Mutations in a minibinder against a Micrococcales single-stranded DNA-binding protein

The target was a single-stranded DNA-binding protein from Micrococcales, or possibly one domain of it.

Target sequence: MAPVRNEVVLWGRLSAPAEQRELPSGDVIVTLRVVVARPAGPRRSSGSSTSRDSSPDSKVRSPGVDTIDVVCWSASTRRVALRLVGGEQIEVEGALRRRFFAAAAGRQSRYEVEATRVRRRGGRRRTSA

Starting binder sequence: SAEEALEEVFGIDESNLSREELRRLYAEAARSVFREAGFTAEEFADQAHYNQRYDGSSAAFSEEEILEIAREAL

Computed backbone of the complex, before any changes:
Amino acid sequence: MAPVRNEVVLWGRLSAPAEQRELPSGDVIVTLRVVVARPAGPRRSSGSSTSRDSSPDSKVRSPGVDTIDVVCWSASTRRVALRLVGGEQIEVEGALRRRFFAAAAGRQSRYEVEATRVRRRGGRRRTSA
Amino acid sequence: SAEEALEEVFGIDESNLSREELRRLYAEAARSVFREAGFTAEEFADQAHYNQRYDGSSAAFSEEEILEIAREAL
């Protein structure tokens, strides 16, 4: 196999506790979802300059997020992921992997991050006790 | 295009297929992605087996079996 590069680093929030699954193959994986905030772009709008009586829709205000699925195949990444708490800030390093499957809506694929490293970010400040 | 075909090639619902049927589908898929995207038999077998590990198939093949199917087809 020729050497290649496929690297992803995510800094974000764990949306819910990681979930362990045993696959039909007998493999064990742990899955988690990382919520990564999108940076705010340059702002140039001054709000509702359309000034008609009827604004059709005004719910667009928050910066968006990317919700990224992560899979842990190794024992070390599974162990770390299972200790994390929902809401924690985490870092994931890994690679993109595409998975193909049949769904009720037809044939589909999904990119997931296959983790090589998972860790808590901004760990607690230790006190001397 | 080759990219548009990948979901049709790899995304087949494998439930309720016999091993014979699945073998034929893998052979045709291997030929299709070789023609359209240059997949080797080894690359095809790796991807197809990865999908099987997730979804489980009553006709599940080992990666080596899928590789042999692809080599014979090409």

All structures and mutation effects described here were predicted by computation, and none was measured.

The first candidate put glutamine in place of Leu6 and phenylalanine in place of Glu7 in the binder's first helix. Both original residues lay against target Phe100, and Glu7 also formed a salt bridge with target Arg98, touched Gln108 and hydrogen-bonded to Ser109. The pair brought a predicted loss, so the starting design remained the parent sequence. The candidate could not be placed reliably, perhaps because phenylalanine supplies neither the charge nor the hydrogen bonds of glutamate.

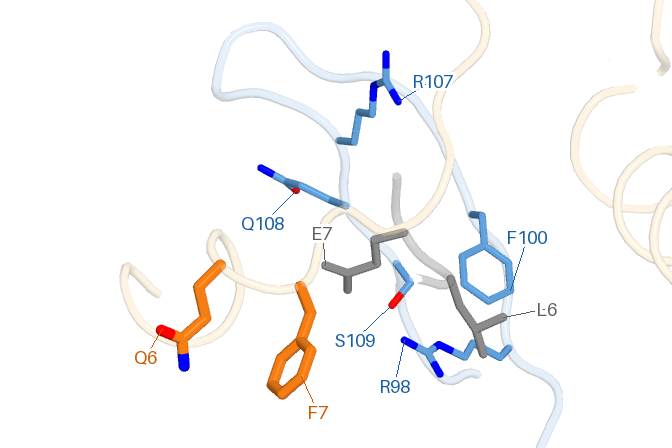
Glutamine in place of Leu6 and phenylalanine in place of Glu7, overlaid on the parent's pose near target Arg98, Phe100 and Ser109, with old side chains gray, new ones orange and target residues blue. Here and below, any dashes link polar atoms that lie close in one sampled model; the text goes by what most predictions agree on, which may be fewer bonds.

Next came asparagine in place of Asp55, a third-helix residue that only grazed target Pro24, Arg99, Phe100 and Phe101. The modelled interface improved, and this became the parent sequence. Asn55 hydrogen-bonded to the backbone of target Phe100, although binder Arg53 stopped packing against target Ser25. An amide can donate a hydrogen bond where a carboxylate cannot, which probably suited the exposed strand backbone.

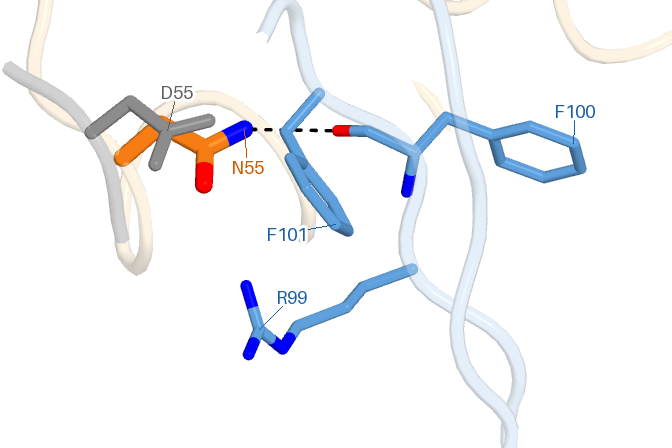
Asparagine in place of Asp55, beside target Arg99, Phe100 and Phe101.

Glutamate in place of Asp13 was combined with phenylalanine in place of Tyr50. Asp13, in a loop, touched target Ala102, while Tyr50, in the third helix, rested on target Trp73, Arg97 and Arg99. A large predicted loss followed, with no dependable binding geometry. The tyrosine hydroxyl may have mattered beside the arginines, but the loop mutation could also have contributed.

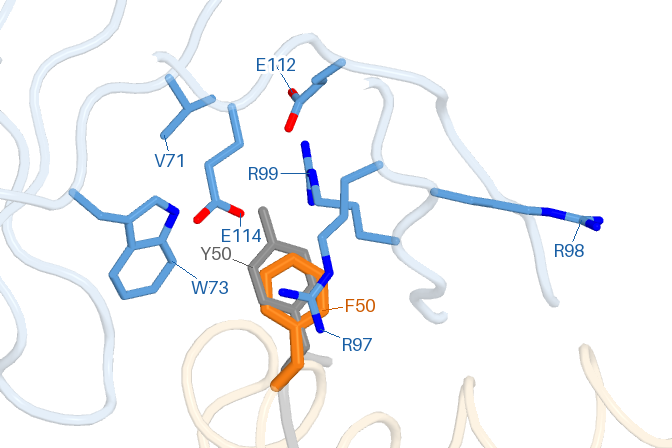
Phenylalanine in place of Tyr50, near target Trp73, Arg97 and Arg99.

Glutamate in place of Phe10 changed a first-helix ring that lay against target Phe100. It was predicted to be severely damaging, and the binder's position became uncertain. A charged group was probably a poor partner for that nonpolar ring.

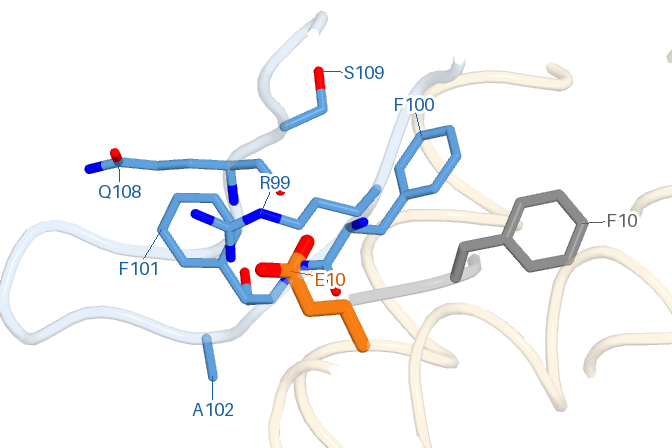
Glutamate in place of Phe10, overlaid on the parent's pose near target Phe100 and Phe101.

Another candidate carried alanine in place of Asp13, next to target Ala102, and tyrosine in place of Asp46, which formed a salt bridge from the third helix to target Arg97. The modelled interface deteriorated sharply, leaving no trustworthy contacts to inspect. Loss of the charge pair was a plausible cause, though it was not tested alone.

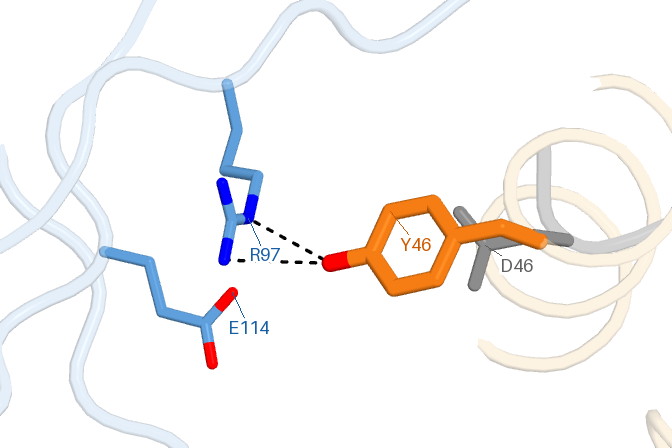
Tyrosine in place of Asp46, near target Arg97 and Glu114.

Glutamine in place of Asn51 lengthened a third-helix side chain that packed against target Phe100 and hydrogen-bonded to its backbone. The predicted loss was large. Gln51 kept those interactions and also reached target Arg99, but binder Glu7 lost its packing against target Gln108 and Ser109 and its hydrogen bond to the Ser109 side chain. Accommodating the longer amide may have pushed the first helix out of position.

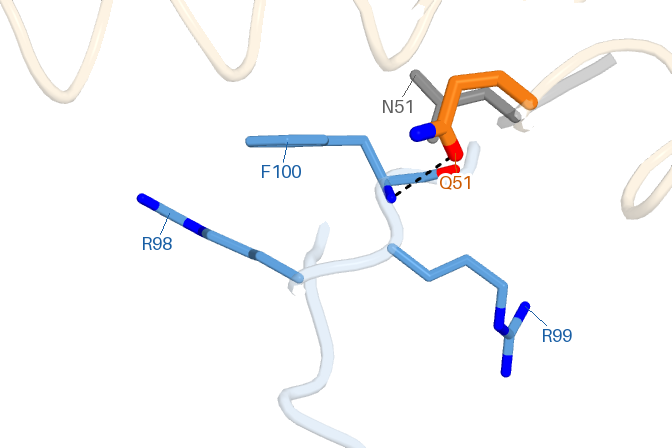
Glutamine in place of Asn51, beside target Arg98, Arg99 and Phe100.

Tyrosine in place of Leu6 enlarged another neighbour of target Phe100. This mutation was predicted to be damaging. Tyr6 still lay against the same ring, so the contacts did not explain the result.

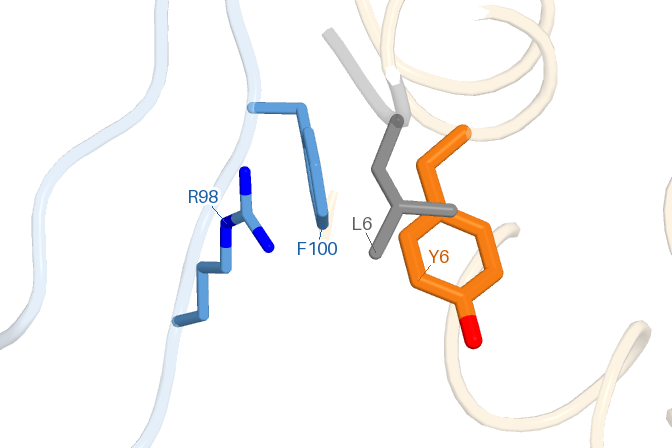
Tyrosine in place of Leu6, near target Arg98 and Phe100.

With valine in place of Phe10, the aromatic side chain against target Phe100 became a small, branched one. The modelled interface deteriorated greatly, and no clear docking arrangement emerged. Taken with the glutamate result, this suggested that the position needed the reach or flat face of a ring as well as nonpolar character.

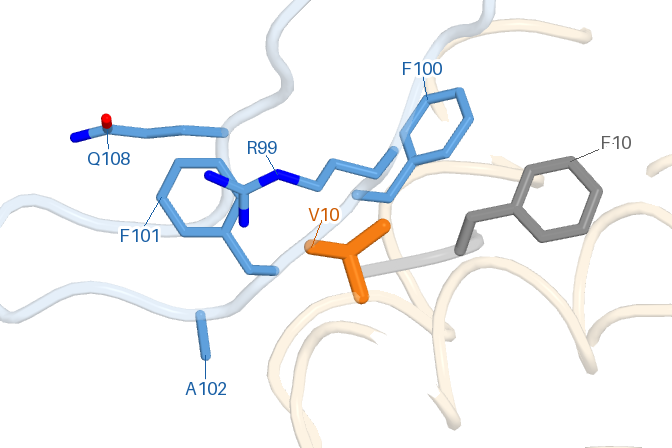
Valine in place of Phe10, overlaid on the parent's pose near target Phe100 and Phe101.

Isoleucine in place of Gln47 was then paired with leucine in place of Asn55, both in the third helix. Gln47 hydrogen-bonded to the backbone of target Arg98 and touched Phe100, whose backbone was the partner of binder Asn55. The result was a heavy predicted loss and an unresolved binding mode. Neither new side chain can form hydrogen bonds, which probably left the target strand without its polar partners.

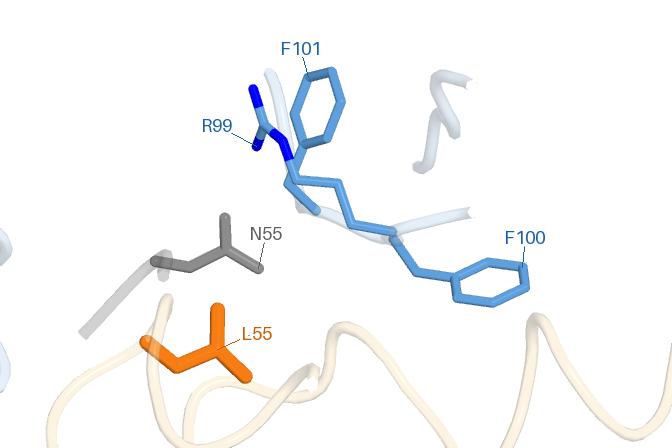
Leucine in place of Asn55, beside target Arg99, Phe100 and Phe101.

Threonine went in place of both Asp13, which touched target Ala102, and Tyr50, which covered target Trp73, Arg97 and Arg99. Together the mutations were predicted to be very damaging, and the binder had no reliable placement. Threonine was probably too short to span the tyrosine's patch, although the loop change again confounded the comparison.

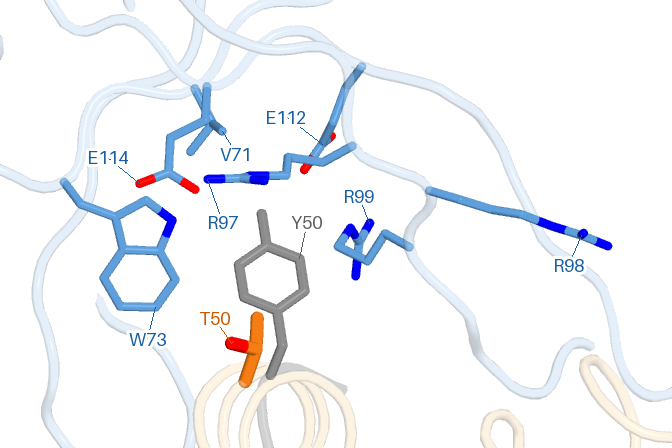
Threonine in place of Tyr50, near target Trp73, Arg97 and Arg99.

The next mutation was tyrosine in place of Arg53. This third-helix arginine formed a salt bridge with target Asp27, lay against Trp73 and hydrogen-bonded through its own backbone to Ser25. A large predicted loss resulted, with the geometry of the complex left in doubt. Arginine appeared to suit this site by serving an acid and an aromatic ring at once, which neutral tyrosine could not do as well.

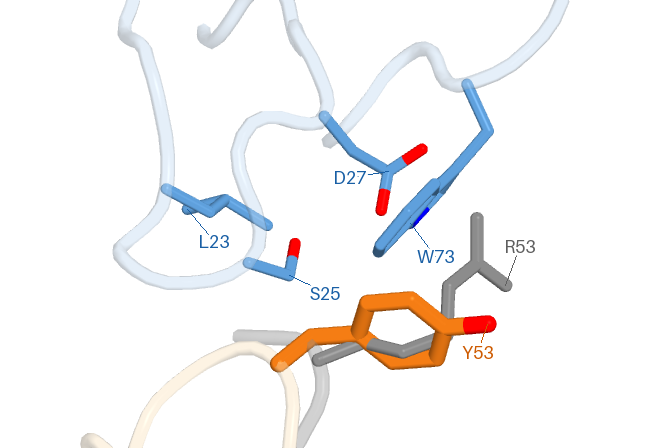
Tyrosine in place of Arg53, near target Ser25, Asp27 and Trp73.

Tryptophan in place of Tyr54 came with arginine in place of Glu72. From the third helix, Tyr54 contacted target Ile29, Trp73, Arg99 and Glu112, hydrogen-bonding to the last, while Glu72 in the fourth helix had no lasting target contact. The combination was predicted to be advantageous, and both mutations joined Asn55 in the parent sequence. Trp54 gave up the hydrogen bond but kept the packing and extended it to target Leu23 and Val71. Arg72 made no steady contact, so fuller coverage of this largely nonpolar patch seemed the likelier explanation, though this candidate could not separate the two.

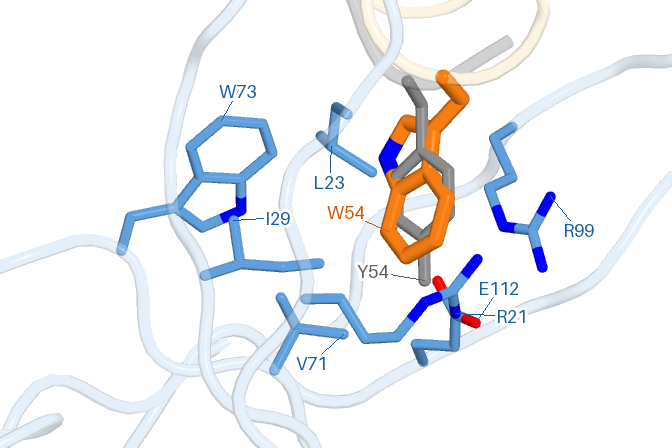
Tryptophan in place of Tyr54, among target Leu23, Ile29, Val71, Trp73, Arg99 and Glu112.

Arginine in place of Phe34, in the second helix, and glutamine in place of Glu63, in the fourth, changed residues that did not consistently touch the target. They gave a predicted gain and were both carried into the parent sequence. Neither new residue engaged the target steadily, and the contacts offered no explanation.

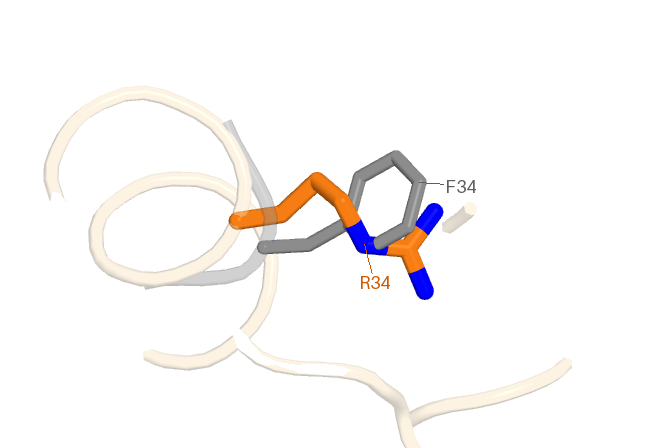
Arginine in place of Phe34, with no target residue close enough to be drawn.

The following candidate had tyrosine in place of Phe10 and isoleucine in place of Asn51. Both original residues lay against target Phe100, with Asn51 also bonded to its backbone. The modelled interface deteriorated severely and had no well-defined arrangement. Isoleucine could not replace the amide's hydrogen bond, and the added hydroxyl may have been hard to accommodate, so either could have been responsible.

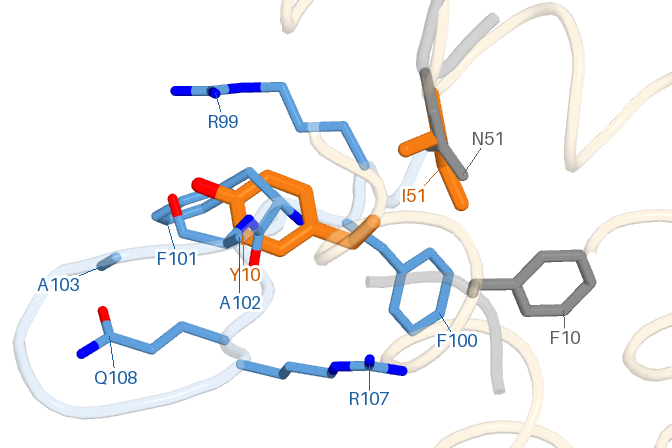
Tyrosine in place of Phe10 and isoleucine in place of Asn51, overlaid on the parent's pose around target Phe100.

Glutamine in place of Trp54 was tried with tryptophan in place of Asn55. Trp54 covered the patch around target Ile29 and Trp73, while Asn55 bonded to the backbone of target Phe100 and now touched Phe101. The predicted loss was large, and the new contacts could not be established. An indole moved along by one residue would point elsewhere on the helix, probably sacrificing both the packing and the backbone bond.

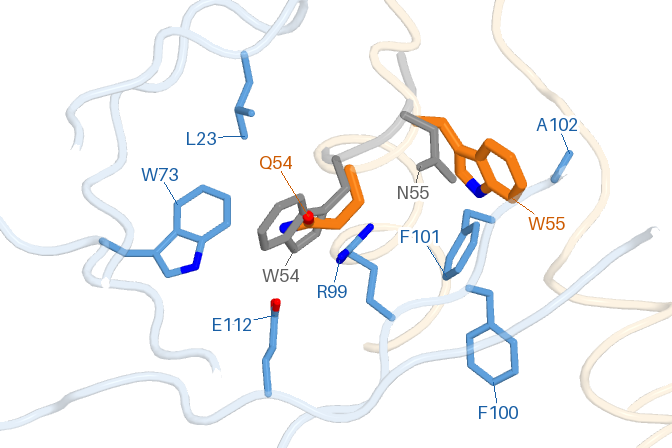
Glutamine in place of Trp54 and tryptophan in place of Asn55, near target Trp73, Arg99, Phe100 and Phe101.

Aspartate in place of Glu3 shortened a first-helix salt-bridge partner of target Arg98, and arginine in place of Trp54 changed the residue over target Leu23, Ile29 and Val71. This pairing was predicted to be highly damaging, with no convincing fit to the target. The shorter acid may have lacked reach, and arginine would have brought positive charge onto a nonpolar surface beside target Arg99.

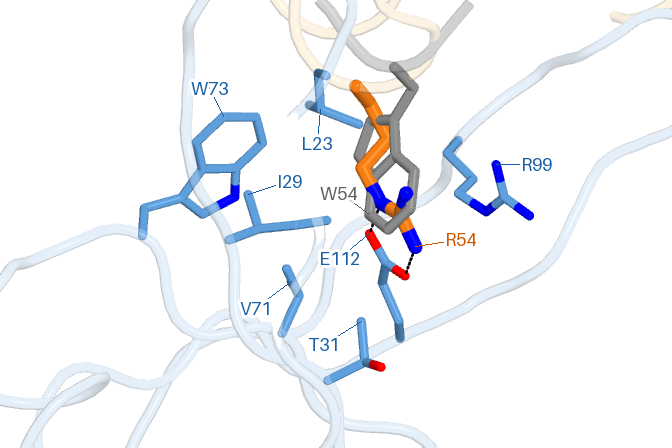
Arginine in place of Trp54, among target Leu23, Ile29, Val71, Arg99 and Glu112.

Tyrosine in place of Trp54 restored the starting residue on that same patch and changed nothing else. The modelled interface deteriorated greatly. Tyr54 regained the hydrogen bond to target Glu112 but packed only against Ile29 and Arg99. Meanwhile, target Arg107 gained a salt bridge with binder Glu8 and lost its hydrogen bond to the backbone of binder Gly11. This reversal isolated the benefit of tryptophan in this parent and suggested that broad packing was worth more than the hydroxyl's bond.

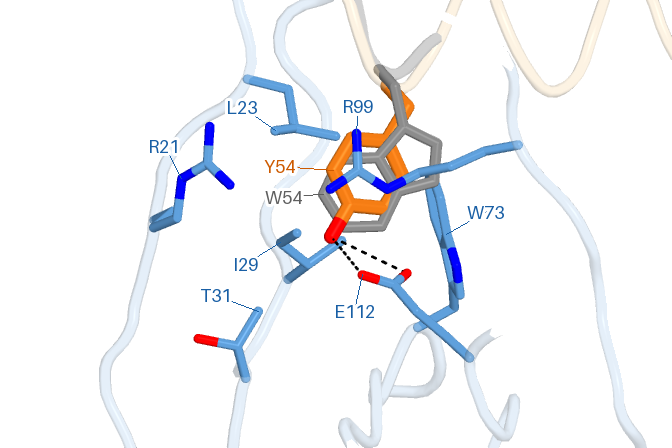
Tyrosine in place of Trp54, near target Ile29, Trp73, Arg99 and Glu112.

Tyrosine in place of Leu6, against target Phe100, was also combined with asparagine in place of Gln52, a third-helix residue that just brushed target Ser25. A large predicted loss accompanied an uncertain binding orientation. Tyr6 alone had been damaging in an earlier parent, but the changed background meant that the greater loss could not be assigned to Asn52.

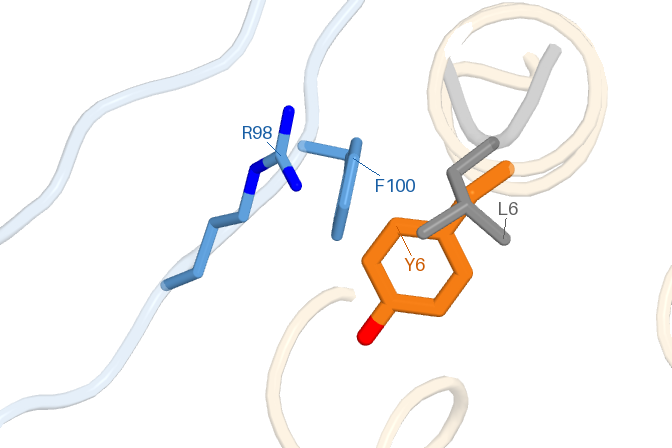
Tyrosine in place of Leu6, beside target Arg98 and Phe100.

Methionine in place of Gly11 accompanied glutamate in place of Tyr50. The loop glycine's backbone hydrogen-bonded to target Arg107, and Tyr50 still rested on target Trp73, Arg97 and Arg99. The candidate was predicted to be severely damaging to the interface and could not be positioned with confidence. Methionine may have strained the loop, while glutamate probably could not replace ring packing despite the nearby arginines.

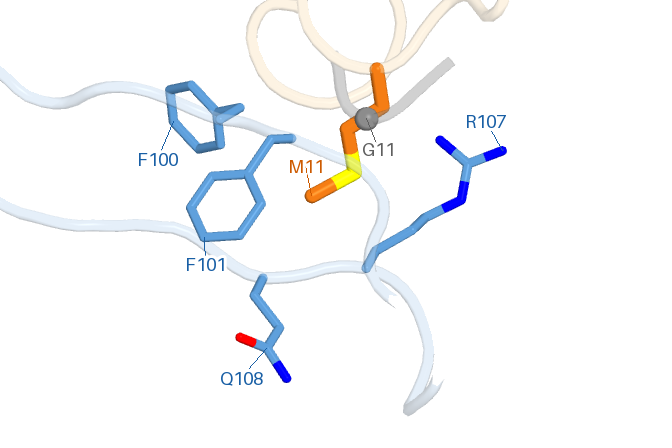
Methionine in place of Gly11, near target Phe100, Arg107 and Gln108.

The best design carried arginine in place of Phe34, tryptophan in place of Tyr54, asparagine in place of Asp55, glutamine in place of Glu63 and arginine in place of Glu72. It showed a large predicted gain over the start, and its interface was modelled with confidence.

Final binder sequence: SAEEALEEVFGIDESNLSREELRRLYAEAARSVRREAGFTAEEFADQAHYNQRWNGSSAAFSQEEILEIARRAL

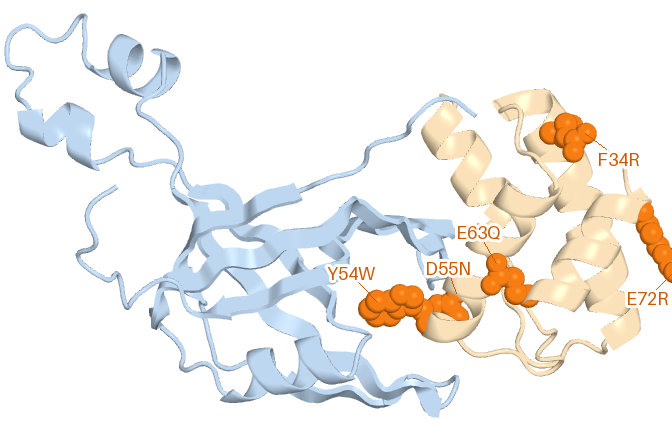
The whole final complex, with the target pale blue, the binder pale orange and side chains that differ from the start as orange spheres.

The predictions favored a binder that surrounded target Phe100, with Leu6 and Phe10 packed against it and the amides of Gln47, Asn51 and Asn55 bonded to the target backbone at Arg98 and Phe100. They also favored tryptophan at binder position 54, spread over target Leu23, Ile29, Val71 and Trp73, with binder Tyr50 alongside. Around this core, binder Glu3 and Glu7 paired with target Arg98, binder Asp46 with target Arg97, and binder Arg53 with target Asp27. Binder Glu7 also held target Ser109, and the backbone at binder Glu8 and Gly11 met target Arg107.

The clearest things to avoid, from single mutations, were tyrosine at binder positions 6, 53 or 54, a small or acidic residue at 10, and a longer amide at 51. With less certainty, paired mutations argued against making the backbone-binding amides hydrophobic, altering the salt-bridging acids, or replacing Tyr50 or Gly11. Binder Arg34, Gln63 and Arg72 accompanied predicted gains, but their individual contributions remained unknown.